# Reshaping a minibinder against a beta-lactamase hydrolase-like protein

The target is a beta-lactamase hydrolase-like protein from Neisseriaceae, or possibly one domain of it.

Target sequence: MAIEKIADYLYVSNQLDERWAKRVAMYDIKTVICNRPDGEEPNQPSFETVKGWLNAAGIEHVIYMPVVMDSIDDAALQEFQETVAKSPAPILAYCRSGTRSAMMWALAQTKRGVEVNSLIKAAELANIDLEPHRARLEAAYKKRG

Starting minibinder, 63 residues: SFKEIVKGSYKRLQAILIELVKVLPDDNPEKNKALELFLSYKKTGNVKYLFESLALAIKIANQ

This is the structural model for those sequences.
């Protein structure tokens, strides 16, 4: 389990448990985005449970924005970008492994013209392997405009 | 000033704790005690917790 920086304003992590929700406070994180739908696994803490732990740790701006990897579309990316832009930074986005959250960020960055090798490298430094998703990132990069 | 010392101590402690979380096991007892003291400072504002956490974090980092 690690909270890792993927951009100046953004951290990613796997599923928060009670211990790690308390540790979010040490990063001065102001906003937490949950990208994991409730009910993916039987023993998964619900969004409301995680929000309660974060609120107890003094983090009040906690947002439910669930995505499924195959269903990430332009509407989801727009919502993510708008939320990141308007929310107090630094921001933590989490899902099961951190990969969906990193992929949301990476797809949004392709729309801004950031090359795919740079995105895969930034994710690697944050301990997220986006190489299996290279083709999807390259396709999004080509469509940016 | 005392306010500047507190701010500087907070930033130093934060940097040390982030590194300790990365390099030490999740169940390391001294690390977890330093984290709980830091969180107690953030919750209460009582600077005694800040300085106790910093002293412990520096001790761990020097091992």
């Amino acid at each position: 389990m690690a909270i890792e920086k993927i951009a100046d304003y953004l951290y990613v992590s796997n599923q928060l448990d009670e211990r790690w929700a308390k540790r979010v406070a040490m990063y001065d994180i102001k906003t937490v985005i949950c990208n994991r739908p409730d009910g993916e696994e039987p023993n998964q803490p619900s969004f409301e449970t995680v929000k309660g732990w974060l609120n107890a740790a003094g983090i009040e701006h906690v947002i439910y924005m669930p995505v499924v990897m195959d269903s990430i579309d332009d509407a989801a990316l727009q919502e993510f970008q708008e939320t990141v832009a308007k929310s107090p930074a630094p921001i933590l986005a989490y899902c099961r492994s951190g990969t969906r959250s990193a992929m949301m960020w990476a797809l949004a960055q392709t729309k801004r013209g950031v090359e795919v090798n740079s995105l895969i490298k930034a994710a690697e430094l944050a301990n997220i392997d986006l190489e299996p998703h290279r083709a999807r990132l390259e396709a999004a990069y080509k469509k940016r405009g | 000033s005392f306010k500047e010392i507190v701010k500087g101590s907070y930033k130093r402690l934060q940097a040390i704790l982030i590194e300790l979380v990365k390099v030490l096991p999740d169940d390391n007892p001294e690390k977890n005690k330093a984290l709980e003291l830091f969180l107690s400072y953030k919750k209460t504002g009582n600077v005694k917790y800040l300085f106790e956490s910093l002293a412990l974090a520096i001790k761990i980092a020097n091992q």

The site comprises the target's helical residues R19, W20, K22, R23, A25, M26 and Y27, with E4 on a strand and A2, D17 and D28 in loops.

Structures and binding changes alike are predicted and scored by computer, with no laboratory measurement. Each trial makes one or more swaps in the incumbent, the best design so far, and is compared with it. The first incumbent is the starting design, which has no reliable placement on the target.

## Trial 1

What follows from swapping I to L at position 18, in the binder's first helix?

The variant is inferior by the score, and I18 stays. The swap moves a branch within a hydrophobic side chain, but neither design docks convincingly, so contacts cannot explain the difference.

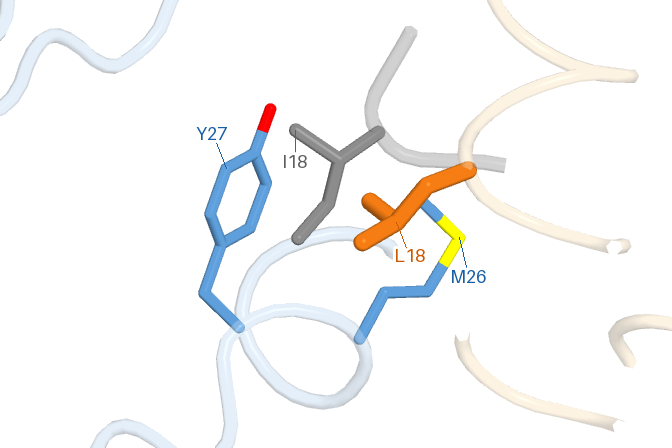
I to L at position 18 near target M26 and Y27, with the old side chain gray, the new one orange and target residues blue. Dashes in these pictures mark polar contacts in a single prediction; the text follows the consensus of the predictions, so the two can differ.

## Trial 2

How does L to V at position 35, in the second helix, fare?

It brings a large predicted gain and becomes the incumbent. The binder now takes a definite position, with V35 resting against target M26. The shorter side chain may let the helix settle where leucine would crowd the target.

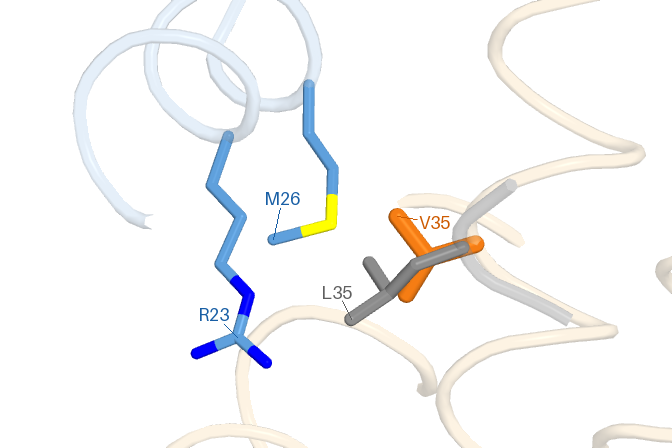
L to V at position 35, with target R23 and M26.

## Trial 3

What does K to L at position 22, in the binder's first helix, do?

The result is about level by the score, and the swap is not kept. Binder K22 forms a salt bridge with target E4, which leucine cannot do. The variant docks differently, with L22 against target W105, S118 and A122, so the tie says little about leucine at the original site.

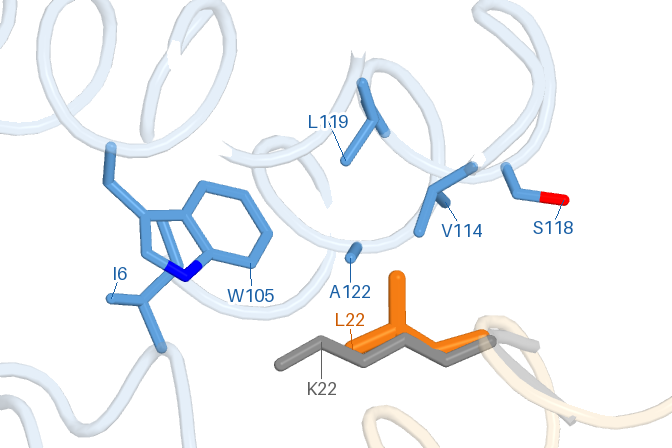
K to L at position 22, with the old binder laid onto the new pose near target W105, S118 and A122.

## Trial 4

What comes of Q to N at position 14, in the first helix?

This swap is expected to hurt greatly. Binder Q14 hydrogen-bonds to target D28 and to the backbone of target M26. Asparagine keeps only the backbone bond, and binder L17 also loses its contact with M26. The amide probably needs glutamine's extra carbon to reach both partners.

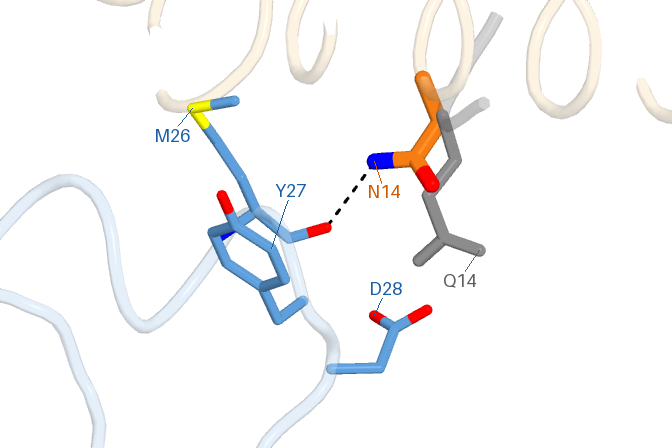
Q to N at position 14, with target M26, Y27 and D28.

## Trial 5

What if V to I at position 21 accompanies V to A at position 35?

The pair is far inferior by the score. In the incumbent, first-helix V21 nestles among target W20, R23 and M26, while V35 meets M26 from the second helix. The variant has no dependable placement. Added bulk at 21, lost packing at 35, or both could be responsible.

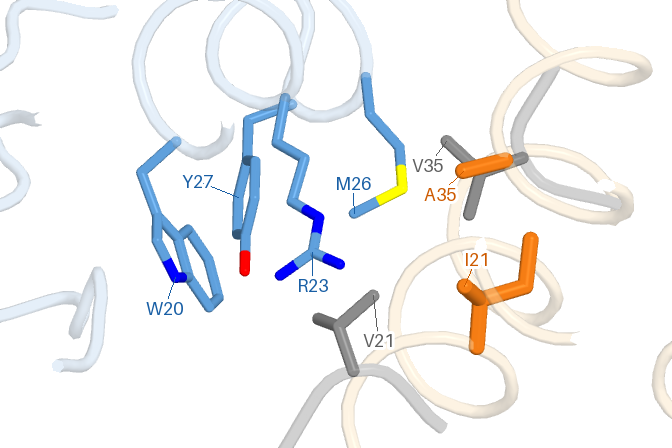
V to I at position 21 and V to A at position 35, laid onto the earlier pose near target W20, R23, M26 and Y27.

## Trial 6

How do L to Y at position 17 and K to R at position 42 fare together?

They produce a large predicted loss. Binder L17, in the first helix, lies against target M26, while K42, in the second, touches target A25 and pairs with D28. After the swaps, the docking is uncertain. Tyrosine adds a bulky ring and arginine broadens the charged tip, but their effects cannot be separated.

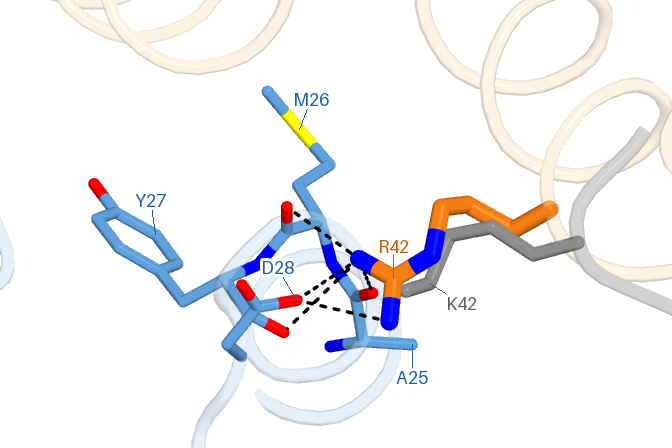
K to R at position 42, with target A25, M26, Y27 and D28.

## Trial 7

What is the effect of K to E at position 43, in the second helix?

The prediction is essentially unchanged, and K43 stays. Neither side chain holds a lasting contact with the target, which probably explains why reversing the charge matters so little.

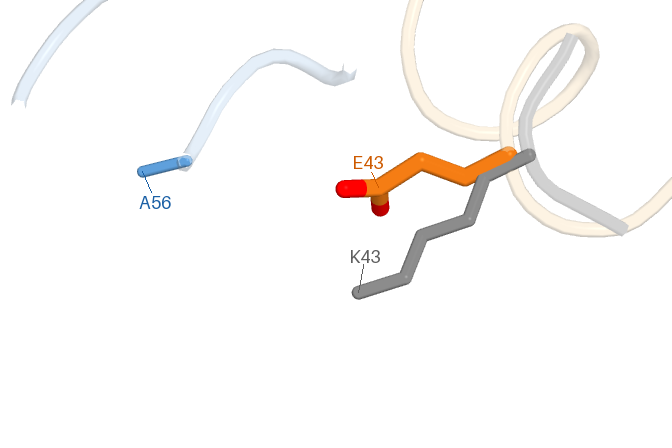
K to E at position 43, with target A56.

## Trial 8

Where does V to D at position 21 leave the design?

It is inferior by the score. Aspartate still touches target W20 and forms a salt bridge with R23, but gives up valine's packing against R23 and M26. Binder N32 gains a hydrogen bond to target R19, and binder V35 gains contact with R23.

Meanwhile, binder K22 loses its salt bridge to target E4, and binder D26 loses both its bridge to R19 and its backbone hydrogen bond to R23. The new contacts apparently do not repay these losses.

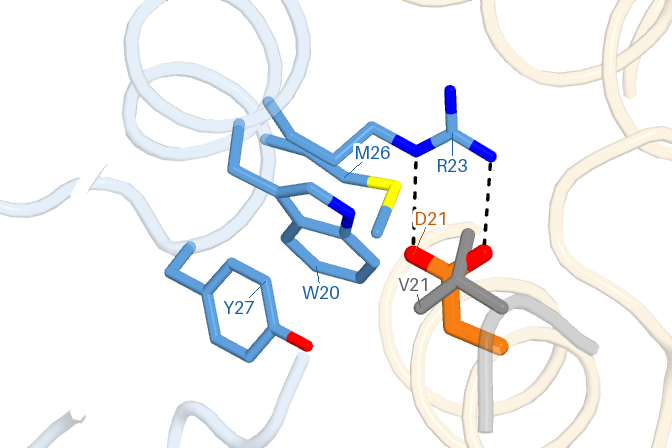
V to D at position 21, with target W20, R23, M26 and Y27.

## Trial 9

What happens with E to D at position 36, in the second helix?

The swap is expected to help and is carried forward. Glutamate has no regular partner on the target, whereas aspartate forms a salt bridge with target K22. Binder L39 now also leans on that lysine. The charge is the same, so the shorter, less flexible side chain probably positions it better.

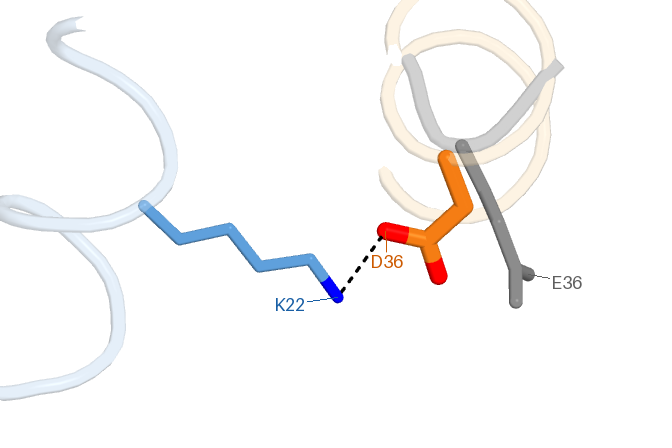
E to D at position 36, with target K22.

## Trial 10

How does the design respond to L to W at position 39, in the second helix?

A large predicted loss follows. Binder L39 fits against target K22, A25 and M26, and with tryptophan the binder finds no convincing seat. The double ring is probably a poor match for the space leucine fills.

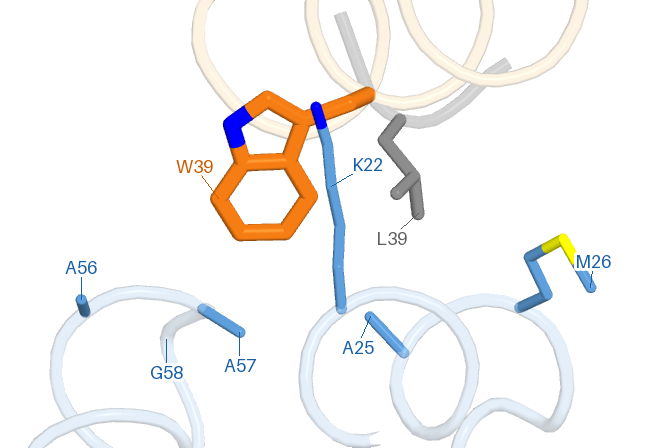
L to W at position 39, with target K22, A25, M26, A56, A57 and G58.

## Trial 11

What about F to K at position 38, also in the second helix?

This variant is far inferior by the score. Binder F38 presses against target M26, and the lysine variant cannot be placed reliably. Replacing an aromatic ring with a charged chain likely disrupts the hydrophobic cluster around that methionine.

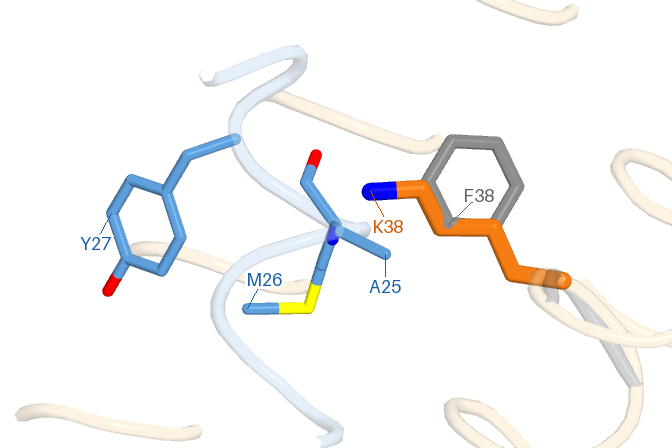
F to K at position 38, laid onto the earlier pose near target A25, M26 and Y27.

## Trial 12

What results from P to K at position 29 together with V to E at position 35?

The combination is expected to hurt. Position 29, early in the second helix, has no persistent target contact either way. Binder E35 still meets target M26, lies along R23 and forms salt bridges with R19 and R23, while binder K42 gains contact with target A25.

However, binder V21 and L39 both lose M26, and binder K22 parts from target E4. A charge beside the hydrophobic cluster may loosen it, though neither swap is tested alone.

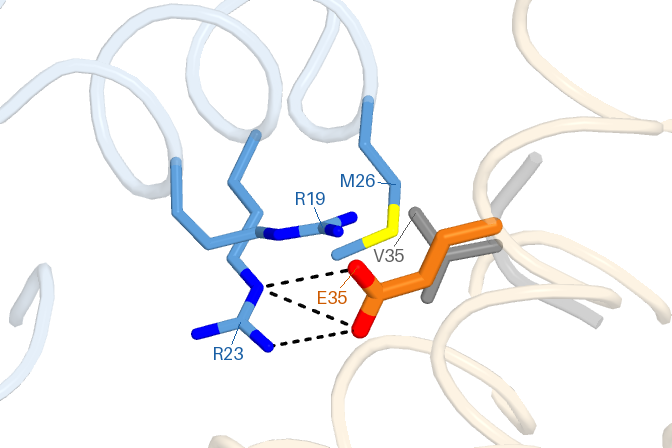
V to E at position 35, with target R19, R23 and M26.

## Trial 13

How does L to I at position 39 compare with the incumbent?

It is far inferior by the score. Isoleucine keeps leucine's contact with target K22 but misses A25 and M26. Binder K42 now touches target A25 and binder K43 hydrogen-bonds to the backbone of target A56, while the salt bridge to target E4 disappears. The two side chains are the same size, so shape seems to matter here.

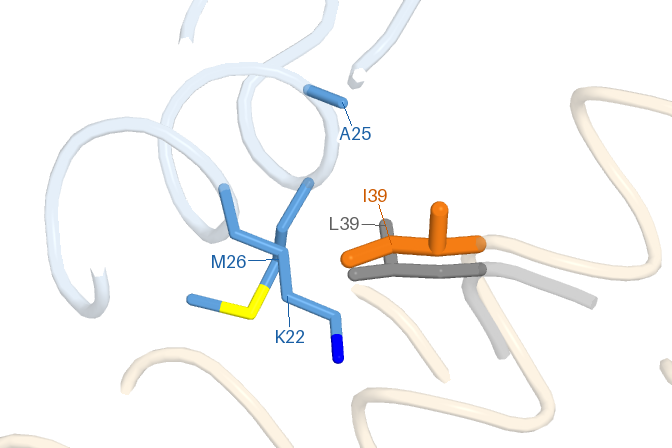
L to I at position 39, with target K22, A25 and M26.

## Trial 14

What do Q to R at position 14 and K to W at position 22 do in combination?

They are expected to hurt severely. The swaps replace the glutamine that bonds to target M26 and D28 and the lysine that pairs with target E4, and no trustworthy docking remains. Losing either first-helix anchor could contribute.

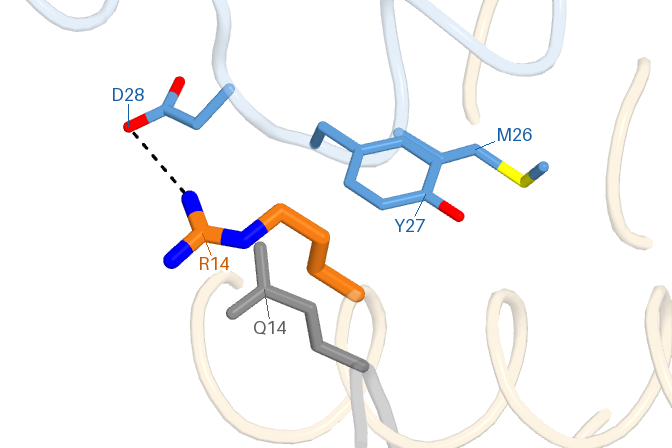
Q to R at position 14, with target M26, Y27 and D28.

## Trial 15

What follows from D to N at position 36?

The predicted loss is large. Asparagine resembles aspartate in shape but is neutral, and the salt bridge to target K22 vanishes with no lasting contact in its place. Binder K42 gains contact with target A25, evidently too little to compensate. The negative charge appears to be what counts.

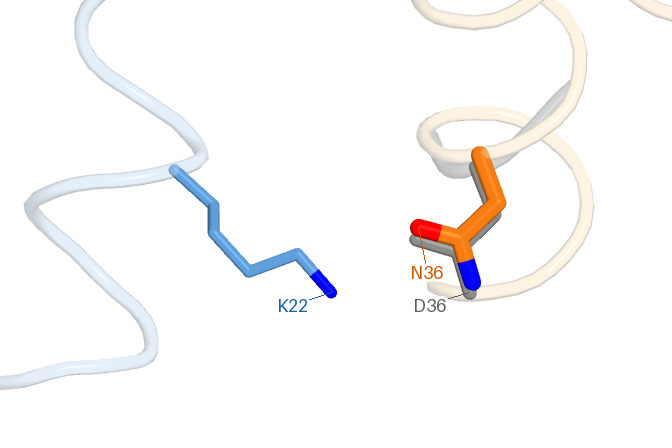
D to N at position 36, with target K22.

## Trial 16

How do P to K at position 29 and K to L at position 31 fare as a pair?

The variant is superior by the score, and both second-helix swaps enter the incumbent. Position 29 again has no settled target partner. Binder K31 sits close to target R23, positive beside positive, whereas L31 only grazes it. Binder D26 also gains packing against target W20. Relief of charge repulsion is a plausible reason, but neither swap can be credited alone.

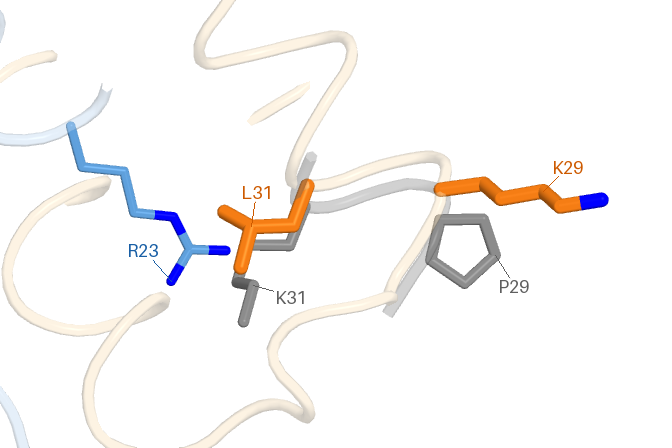
K to L at position 31 and P to K at position 29, with target R23.

## Trial 17

What does L to F at position 39 bring?

It brings a large predicted loss, and L39 stays. Phenylalanine keeps contact with target K22 but meets A56 and A57 in place of A25 and M26. Binder K42 picks up target A25, and binder K22 loses target E4. As with tryptophan and isoleucine, hydrophobicity without leucine's shape seems insufficient.

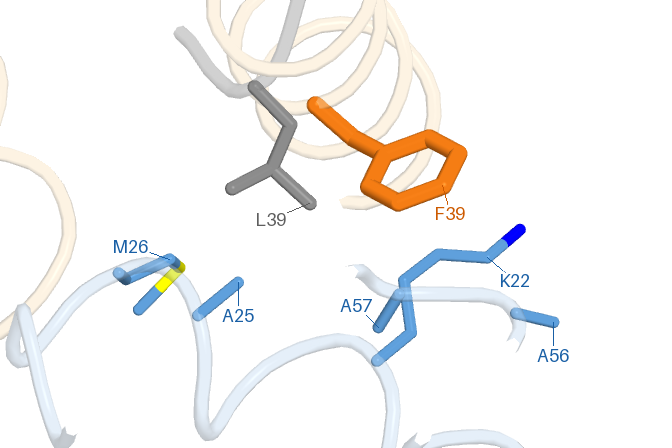
L to F at position 39, with target K22, A25, M26, A56 and A57.

## Which design ranks highest?

The incumbent from trial 16 is the overall best, far superior to the start by the score and with a confidently predicted interface. It carries L to V at position 35, E to D at position 36, P to K at position 29 and K to L at position 31.

Final sequence: SFKEIVKGSYKRLQAILIELVKVLPDDNKELNKAVDLFLSYKKTGNVKYLFESLALAIKIANQ

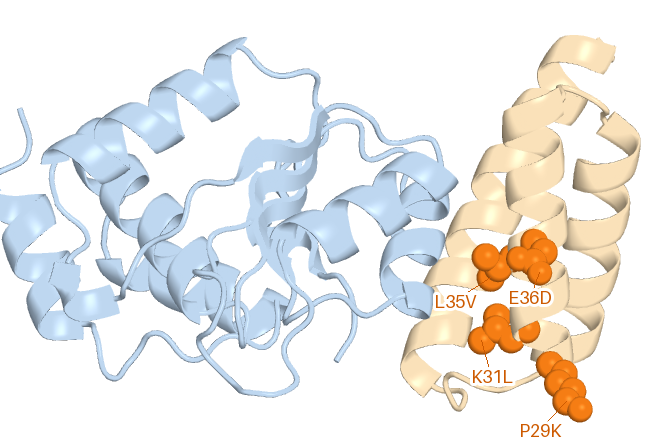
The final complex, with the target pale blue, the binder pale orange and side chains that differ from the start as orange spheres.

## What does this target want from a binder?

The predictions favor a closely fitted hydrophobic cluster around target M26, built from binder L17, V21, V35, F38 and L39, with binder I18 against target Y27. Valine is preferred to leucine at 35, and leucine to isoleucine, phenylalanine or tryptophan at 39.

Around that cluster, they favor polar side chains of suitable reach and charge: glutamine at 14 for target D28 and the M26 backbone, and aspartate at 36 for target K22. In the modelled complex, binder Y10 and K42 also engage target D28, binder K22 pairs with target E4, and binder D26 and N32 hold target R23. A neutral residue at binder position 31 may suit that arginine better than a positive one.

The predictions argue against charges in the cluster. Every variant with one at 21, 35 or 38 ranks lower, even when it gains salt bridges. They also caution against assuming that similar residues are interchangeable, since asparagine at 14 or 36 and isoleucine at 39 each bring a large predicted loss.